Target, an antitoxin Xre/MbcA/ParS-like toxin-binding domain-containing protein from Vibrio (possibly a single domain of it): MRAEKNQLVQTLKSWGATQAQIDAILPNRGNACDKRPDHLKQRQHIIESIDECLQLLFPDERKRQYFMSHPSRTVFFTQRKPLDVLASGSISDLEQSYHSIRSMLCI

Starting binder, a nanobody (VHH): QVQLVESGGGLVRTGGSLRLSCAASGSIGDNYLRKWYRQAPGLQREWIATILISNRVLYASSVEGRFTGSRENEETVYLYLNNLEPEDTAVYYCEVLDLDDAESYWGQGTQVTVSS

Computed backbone of the complex, before any changes:
């Protein structure tokens, strides 16, 4: 959790996430005791997969931050900011955000 | 605002090759994707290829290894169709997806017909 969580925090910061959004996306003490590997690794995998898609779509980091921090017209986000959707904290919203972003590549 | 014109379609025999072109005119943003699709009569539109801003190209598995996408310049992209089969018969379309506002622009398509 230590080094991997620090990398995930840096990834979320690179998208323009606020500390409040990071805390919601990566639960602190409440889920720090959840040691089940699948739950922790599932969040990590989804966030890393989103980041891979964002780097393909937007090579410029400023464009990635803009997309993630501003209302998006894509179907799942429906004029919501992607980071606000992720900040719901639900795995389902993480997965649907990944699929929505990935669909822009058509893969 | 953005107008796309596909060209290069035609009638070819099985095993033949074609080069499709998509020329964009008008104002294109600086953050966009160029994509190729096809649609056979009565079927849903099928994604073929996405030309990324980096010029790397992603392909649908159905055409990978036979089709090659490329960017000539800011306005024009190509799709090289090789080893064509009758199942490749379709109208081929290009799309510009503006990533800043999620707007899509489409051409009218070019017909590809592959005879046995």
């Amino acid at each position: 959790m230590r080094a991997e969580k620090n990398q995930l925090v840096q990834t979320l910061k690179s998208w323009g996430a606020t500390q409040a959004q990071i805390d919601a996306i990566l639960p602190n003490r409440g889920n720090a005791c959840d040691k089940r590997p699948d739950h922790l690794k599932q969040r990590q995998h989804i966030i890393e997969s989103i980041d891979e898609c964002l780097q393909l779509l937007f090579p410029d980091e400023r464009k990635r931050q803009y997309f993630m921090s501003h209302p998006s017209r894509t179907v799942f986000f429906t004029q919501r900011k992607p980071l606000d959707v992720l900040a719901s904290g639900s795995i389902s919203d993480l997965e649907q955000s990944y699929h929505s972003i990935r669909s822009m590549l058509c893969i | 605002q953005v107008q796309l014109v596909e060209s290069g379609g035609g009638l070819v025999r099985t095993g033949g090759s074609l080069r499709l072109s998509c020329a964009a005119s008008g104002s294109i943003g600086d953050n966009y994707l160029r994509k190729w699709y096809r649609q056979a009569p009565g079927l849903q539109r099928e994604w073929i290829a996405t030309i990324l801003i980096s010029n790397r190209v992603l392909y649908a598995s159905s055409v990978e290894g036979r089709f090659t996408g490329s960017r000539e310049n800011e306005e024009t992209v190509y799709l090289y169709l090789n080893n064509l089969e009758p199942e490749d018969t379709a109208v081929y379309y290009c799309e510009v997806l503006d990533l800043d506002d999620a707007e899509s622009y489409w051409g009218q398509g070019t017909q590809v017909t592959v005879s046995s």

The site on the target is largely hydrophobic. It takes in Leu56 and Leu57 on a helix, the loop residues Phe58 and Pro59, and the end of the chain from Met104 to Ile107, with a charged loop residue, Arg73, alongside. The starting nanobody meets it with all three CDRs and framework Trp47. Numbering is sequential along each chain, not by an antibody scheme.

All structures and outcomes here are a model's predictions, and none has been measured. Each candidate carries substitutions in the binder and is compared with the baseline, the best design up to that point.

## Candidate 1

T50R/D100F sends computed binding far down. Binder Thr50, in CDR2, hydrogen-bonds to the backbone of target Leu105 in the baseline, while CDR3 Asp100 has no steady contact. The model cannot place the candidate with confidence, so its contacts are unknown. A long, charged arginine may not fit where a short hydroxyl side chain meets the backbone, though Phe100 could also be responsible. The starting design remains the baseline.

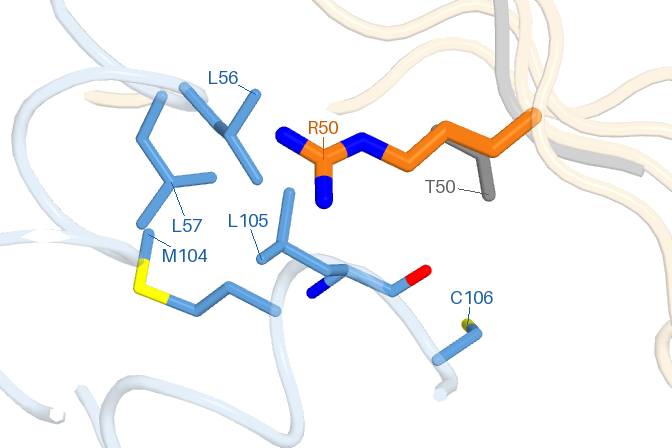
T50R, with the variant laid onto the earlier design's pose near target Leu105 and Cys106, showing the old side chain in gray, the new one in orange and target residues in blue. The close-ups each come from a single predicted structure, whose polar contacts are dashed; the discussion ignores those that don't recur across predictions.

## Candidate 2

With G29H/A102L, predicted affinity increases. In CDR3, Ala102 touches only target Arg73, whereas leucine also reaches target Phe67. CDR1 position 29 has no steady contact as either glycine or histidine, and binder Asn31 loses its contact with target Phe58. Extending a hydrophobic side chain to an aromatic ring is the likelier source of the gain, although His29 could act through loop shape. Both substitutions enter the baseline.

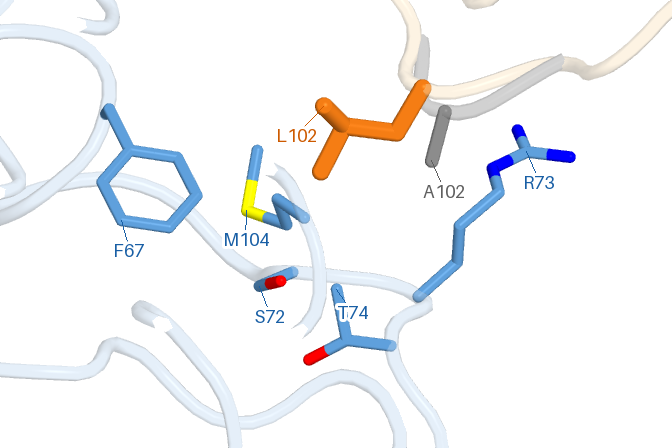
A102L beside target Phe67, Ser72 and Arg73.

## Candidate 3

L33F/L58I is much less likely to bind, by the model. In the baseline, CDR1 Leu33 rests against target Leu57, and CDR2 Leu58 against target Leu105 and Ile107. No reliable pose emerges for the candidate. Both replacements are hydrophobic, but phenylalanine is bulkier and isoleucine branches closer to the backbone, which suggests that shape matters at one or both positions. Neither is kept.

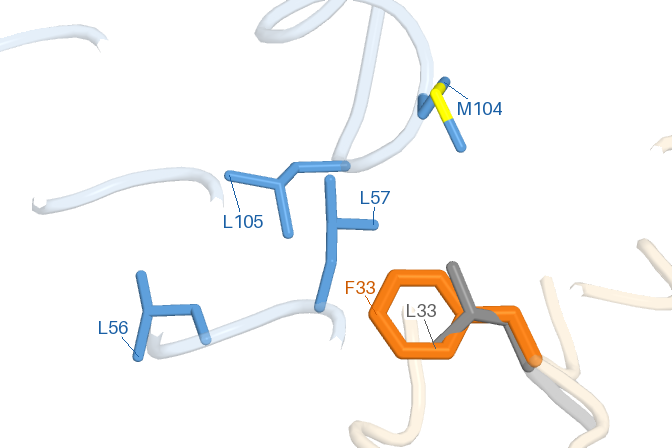
L33F near target Leu56, Leu57 and Leu105.

## Candidate 4

Predicted affinity falls sharply with L33V/L99R. Binder Leu33 and CDR3 Leu99 both lie against target Leu57, and Leu99 also meets target Phe58. Valine shortens one side chain, and arginine brings a charge toward a nonpolar surface. Either could undermine this patch, but the pose is too uncertain to show which. The baseline stands.

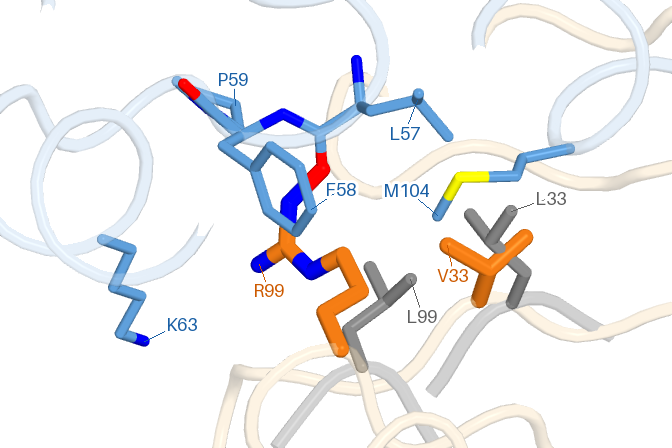
L99R and L33V near target Leu57 and Phe58.

## Candidate 5

I53F/L99W is predicted to be very harmful. It puts aromatic rings in place of CDR2 Ile53, which contacts target Pro59, and of binder Leu99, which contacts target Leu57 and Phe58. The model finds no convincing arrangement. The rings may be too large for these neighboring spots, despite their hydrophobicity. The pair is discarded.

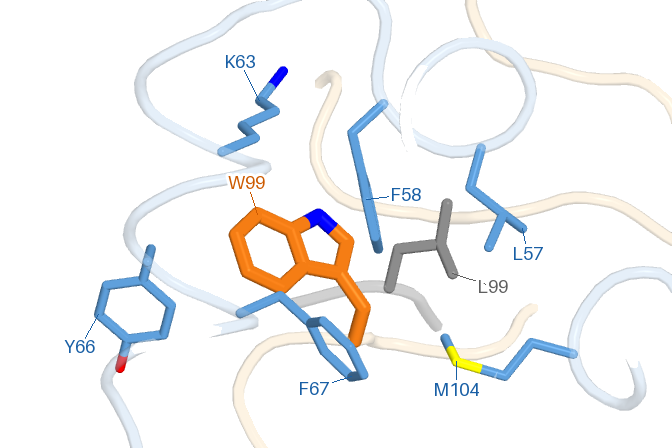
L99W near target Leu57, Phe58 and Phe67.

## Candidate 6

For I53Y/L99K, computed binding goes down steeply. Again the binder residues facing target Pro59 and the Leu57/Phe58 patch change together, and again the pose is unresolved. Lysine is slimmer than tryptophan, but its charged tip is probably a poor partner for this patch. Bulk at binder position 53 is an equally open explanation. The baseline is unchanged.

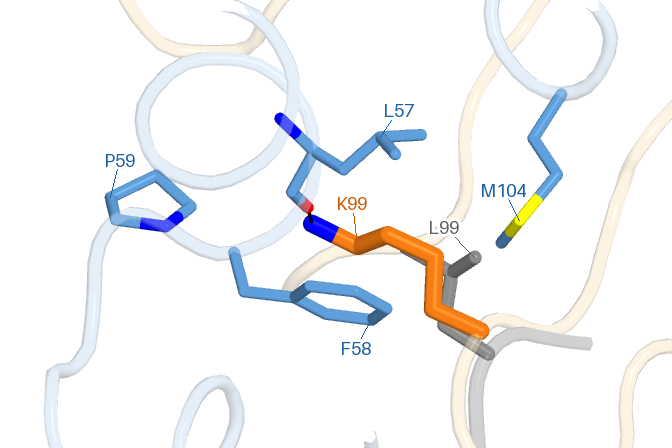
L99K near target Leu57, Phe58 and Pro59.

## Candidate 7

T50I/L99T brings a large decrease in predicted affinity. Binder Ile50 still touches target Leu105 but has no hydroxyl to make the backbone hydrogen bond. The shorter binder Thr99 keeps target Phe58 and loses Leu57.

Elsewhere, binder Leu58 comes away from target Leu105, and binder Glu103 no longer packs against target Arg73. A new salt bridge from binder Asp100 to target Lys63 apparently cannot offset these losses. Neither substitution is carried forward.

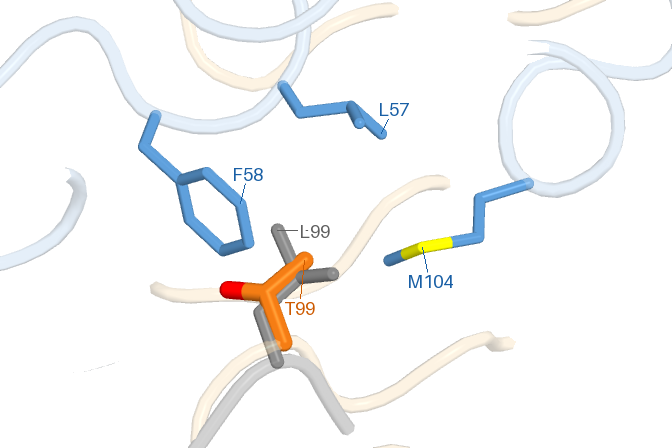
L99T beside target Leu57 and Phe58.

## Candidate 8

With I28V/I53T, predicted affinity rises. CDR1 position 28 makes no steady contact before or after. Binder Ile53 sits against target Pro59, while the smaller, more polar threonine only grazes target Leu57 and Pro59.

The contacts do not explain the gain. One possibility is that a smaller residue here lets the neighboring loops settle better, but Val28 may contribute too. This candidate becomes the baseline.

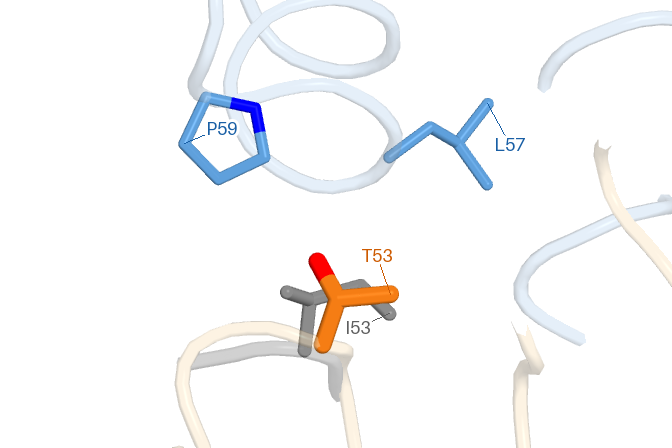
I53T near target Leu57 and Pro59.

## Candidate 9

N31D/N55G makes the nanobody less likely to bind, by the model. In the current baseline, CDR1 Asn31 lies against target Lys63. Aspartate keeps that contact and adds a salt bridge, while CDR2 position 55 has no steady contact in either form. An exposed ion pair may gain little over hydration by water, and glycine may loosen CDR2. The pair is not adopted.

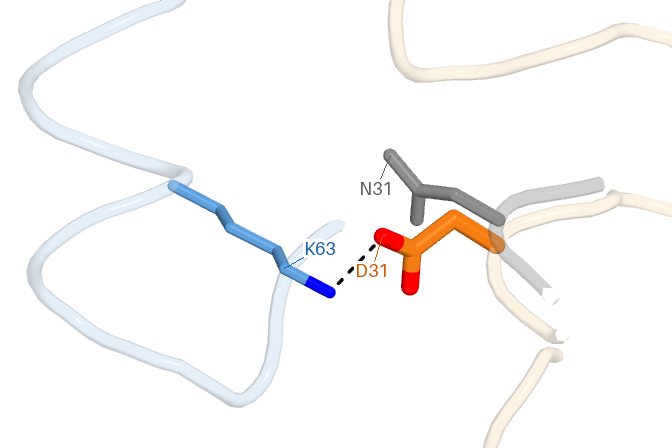
N31D beside target Lys63.

## Candidate 10

Computed binding goes down with N31D/V57T. Binder Asp31 again forms the salt bridge with target Lys63, and CDR2 position 57 has no steady contact as valine or threonine. The same result with a different partner substitution casts suspicion on Asp31, although it is never tested alone. The baseline keeps Asn31 and Val57.

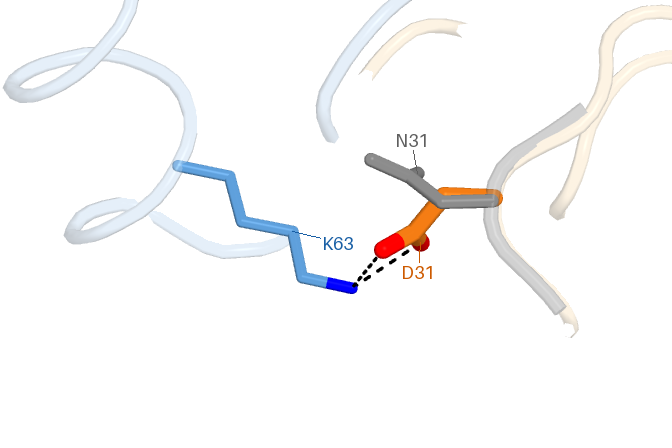
N31D, from the N31D/V57T candidate, with target Lys63.

## Candidate 11

N31W/L102Q lowers predicted affinity. Binder Trp31 loses the contact with target Lys63 and finds no steady replacement. Binder Leu102 lies against target Phe67, Ser72 and Arg73. Glutamine keeps Phe67, hydrogen-bonds to Ser72 and reaches Thr74 and Met104, but leaves Arg73. Binder Asp100 also pairs with target Lys63.

The new contacts bring no net benefit, perhaps because a polar amide suits this spot less well than leucine, or because Trp31 carries its own cost. The baseline stays.

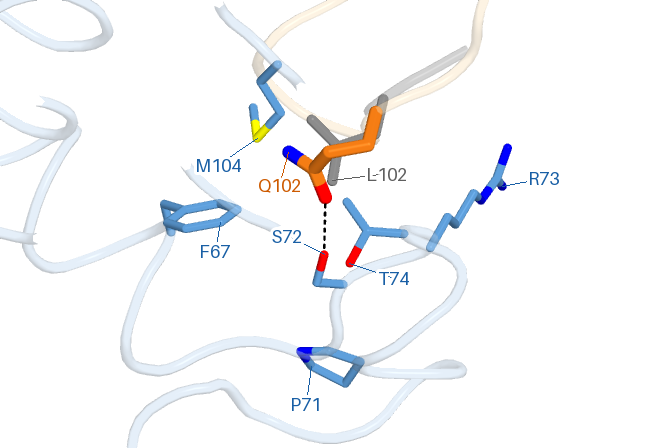
L102Q among target Phe67, Ser72, Thr74 and Met104.

## Candidate 12

N31S/L52P is predicted to be strongly harmful. Binder Ser31 trades packing against target Lys63 for a hydrogen bond to it. CDR2 Leu52 rests on target Leu56, which proline hardly reaches. Binder Arg56 now contacts that leucine, and binder Leu102 loses target Phe67. Proline both removes hydrophobic reach and restricts the backbone, so it plausibly disturbs how CDR2 sits. Both substitutions are dropped.

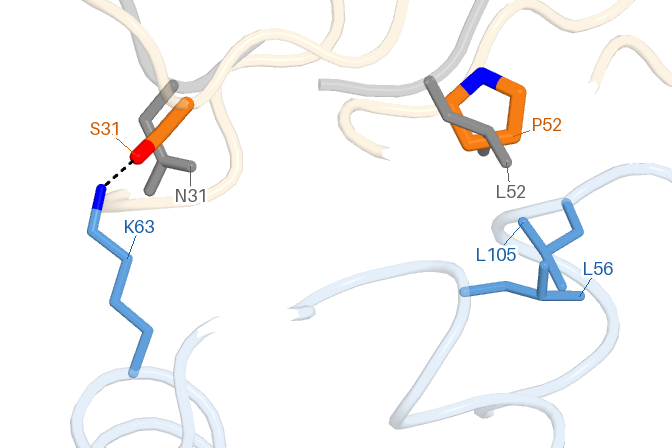
L52P and N31S with target Leu56 and Lys63.

## Candidate 13

With D30W/T53Y, computed binding goes far down. CDR1 Asp30 only brushes target Lys63, whereas tryptophan lies against target Pro59. Replacing the lightly engaged binder Thr53, tyrosine spreads across target Leu56 through Pro59 and hydrogen-bonds to the backbone of Gln55. Binder Asp100 gains a salt bridge to target Lys63.

However, binder Leu33, Leu97 and Leu102 lose target Leu57, Met104 and Phe67, respectively. The rings seem to make their own contacts at the expense of the established hydrophobic fit. The baseline is retained.

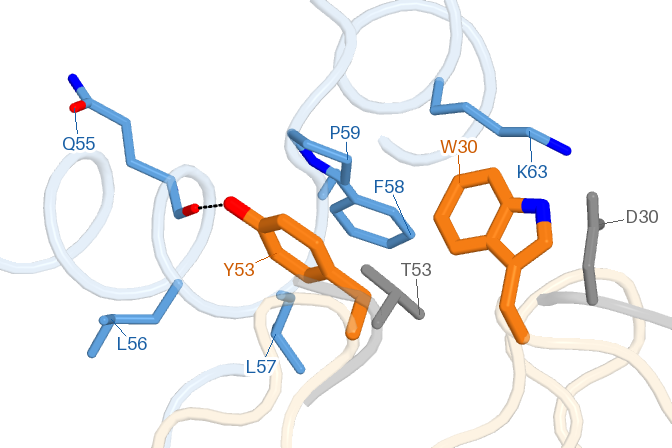
T53Y and D30W near target Gln55 through Pro59.

## Candidate 14

Predicted affinity decreases greatly with K35W/L102T. Binder Lys35, in CDR1, hydrogen-bonds to the backbone of target Met104 and lies against Cys106. Tryptophan cannot reproduce lysine's flexible reach and terminal amine, and threonine at binder position 102 offers less hydrophobic surface to target Phe67. With no dependable pose, these explanations remain conjecture. Neither substitution is kept.

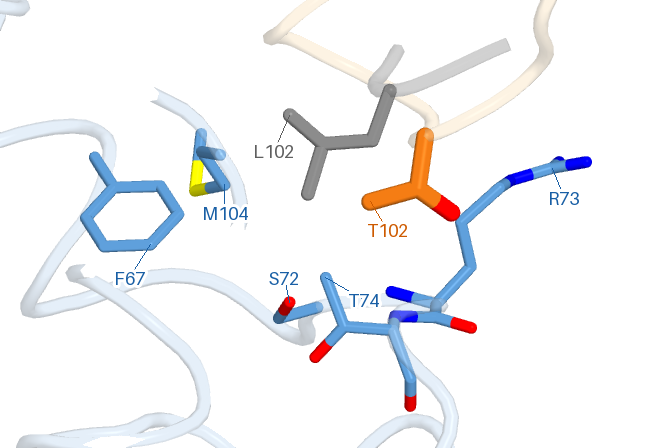
L102T, with the variant laid onto the earlier design's pose near target Phe67, Ser72 and Arg73.

## Candidate 15

L52A/L58F is far less likely to bind, by the model. Shortening binder Leu52 to alanine leaves only a faint contact with target Leu56. Binder Phe58 reaches that leucine and keeps target Ile107, but loses the contact that binder Leu58 makes with target Leu105.

Binder Leu33 picks up Leu105, and binder Thr53 hydrogen-bonds to the backbone of target Leu56 and Leu57. Even so, the rearranged surface appears to fit less well than the original pair of leucines, which stay in the baseline.

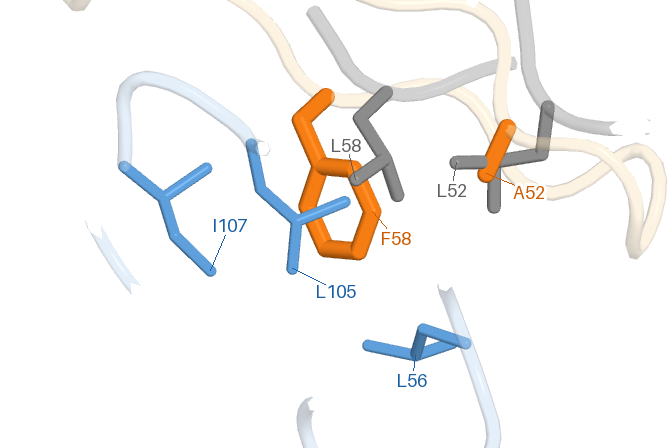
L58F and L52A with target Leu56, Leu105 and Ile107.

## Candidate 16

D30S/L99I causes a steep fall in predicted affinity. Binder Ser30 gives up aspartate's marginal contact with target Lys63. Binder Ile99 keeps target Phe58 but loses Leu57, as threonine does in candidate 7. Binder Leu33 also loses Leu57, and binder Leu102 shifts from target Phe67 to Met104.

Isoleucine and threonine both branch near the backbone, so leucine's particular shape may be what lets position 99 span the patch. An effect of Ser30 cannot be excluded. The baseline holds.

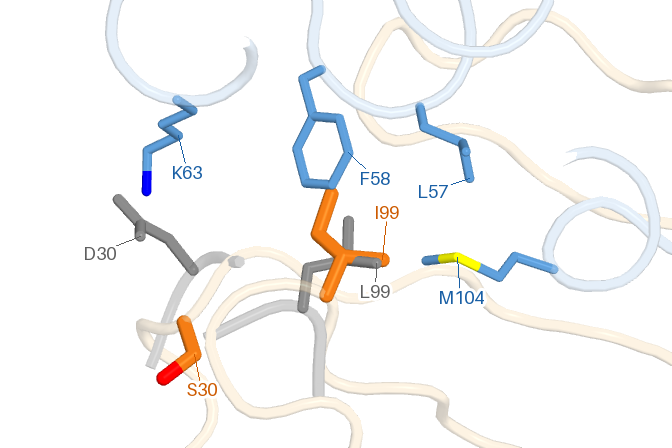
L99I and D30S near target Leu57, Phe58 and Lys63.

## Candidate 17

For D30E/K35T, computed binding goes down drastically. Glutamate lengthens binder Asp30, at the fringe near target Lys63, without changing its charge. Threonine is probably too short to replace the hydrogen bond from binder Lys35 to the backbone of target Met104. That is the more obvious suspect, though the model settles on no trustworthy pose. The candidate is set aside.

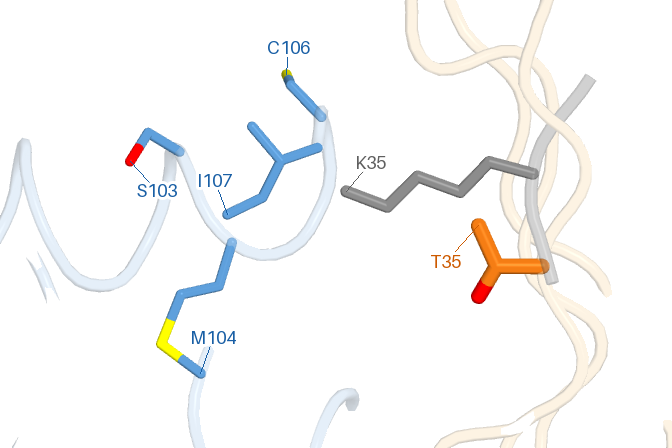
K35T near target Ser103, Met104 and Cys106.

## Candidate 18

T50N/S54Y is predicted to be highly harmful. Binder Asn50 preserves threonine's hydrogen bond to the backbone of target Leu105. In CDR2, Tyr54 presses against target Pro59, which serine scarcely touches, and binder Asp30 gains a salt bridge to target Lys63.

Meanwhile binder Leu33, Leu58 and Leu97 lose target Leu57, Ile107 and Met104, respectively. Keeping the hydrogen bond is not enough here: either asparagine's shape or the added ring may displace the surrounding leucines. The baseline does not change.

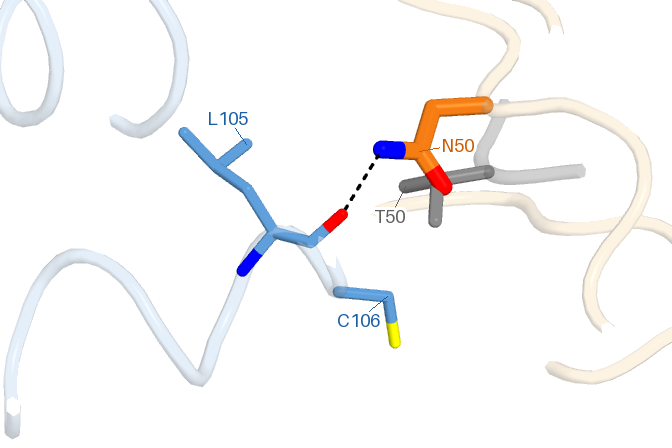
T50N beside target Leu105 and Cys106.

## The resulting design

The best design is candidate 8, which carries I28V/G29H/I53T/A102L relative to the start. Its predicted affinity is far higher than the starting design's, and the modelled interface is moderately confident.

Final sequence: QVQLVESGGGLVRTGGSLRLSCAASGSVHDNYLRKWYRQAPGLQREWIATILTSNRVLYASSVEGRFTGSRENEETVYLYLNNLEPEDTAVYYCEVLDLDDLESYWGQGTQVTVSS

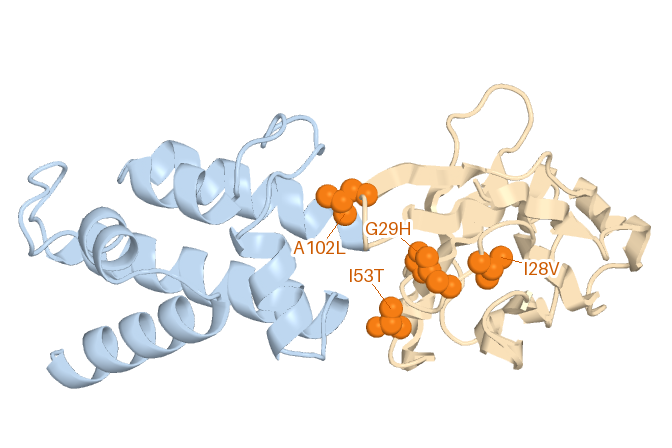
The final complex, with the target in pale blue, the binder in pale orange and side chains that differ from the start as orange spheres.

## What this target wants

The predictions favor a closely fitted surface of leucines. Binder Leu33 and Leu99 cover target Leu57, with Leu99 also reaching Phe58. Binder Leu52 meets target Leu56, and binder Leu97 meets target Met104. Binder Leu58 covers target Leu105 and Ile107, while framework Trp47 lies against Cys106 and Ile107.

Polar groups anchor this surface. The long amine-bearing side chain of binder Lys35 and the compact hydroxyl side chain of binder Thr50 bond to the target backbone at Met104 and Leu105. Target Arg73 is held by the backbone of binder Asp101 and a salt bridge from binder Glu103. Beside them, the predictions favor leucine at binder position 102, long enough to reach target Phe67. At the edge, they favor a small threonine at binder position 53 and asparagine at 31.

The designs with weaker computed binding suggest avoiding charge, extra bulk or branching near the backbone at binder position 99, shorter side chains at 52, and aromatic rings at 53 or 54 near target Pro59. No candidate that adds a salt bridge to target Lys63 comes out ahead. Because substitutions always come in pairs, each preference is an inference, but the recurring pattern is that new peripheral contacts do not make up for lost hydrophobic packing.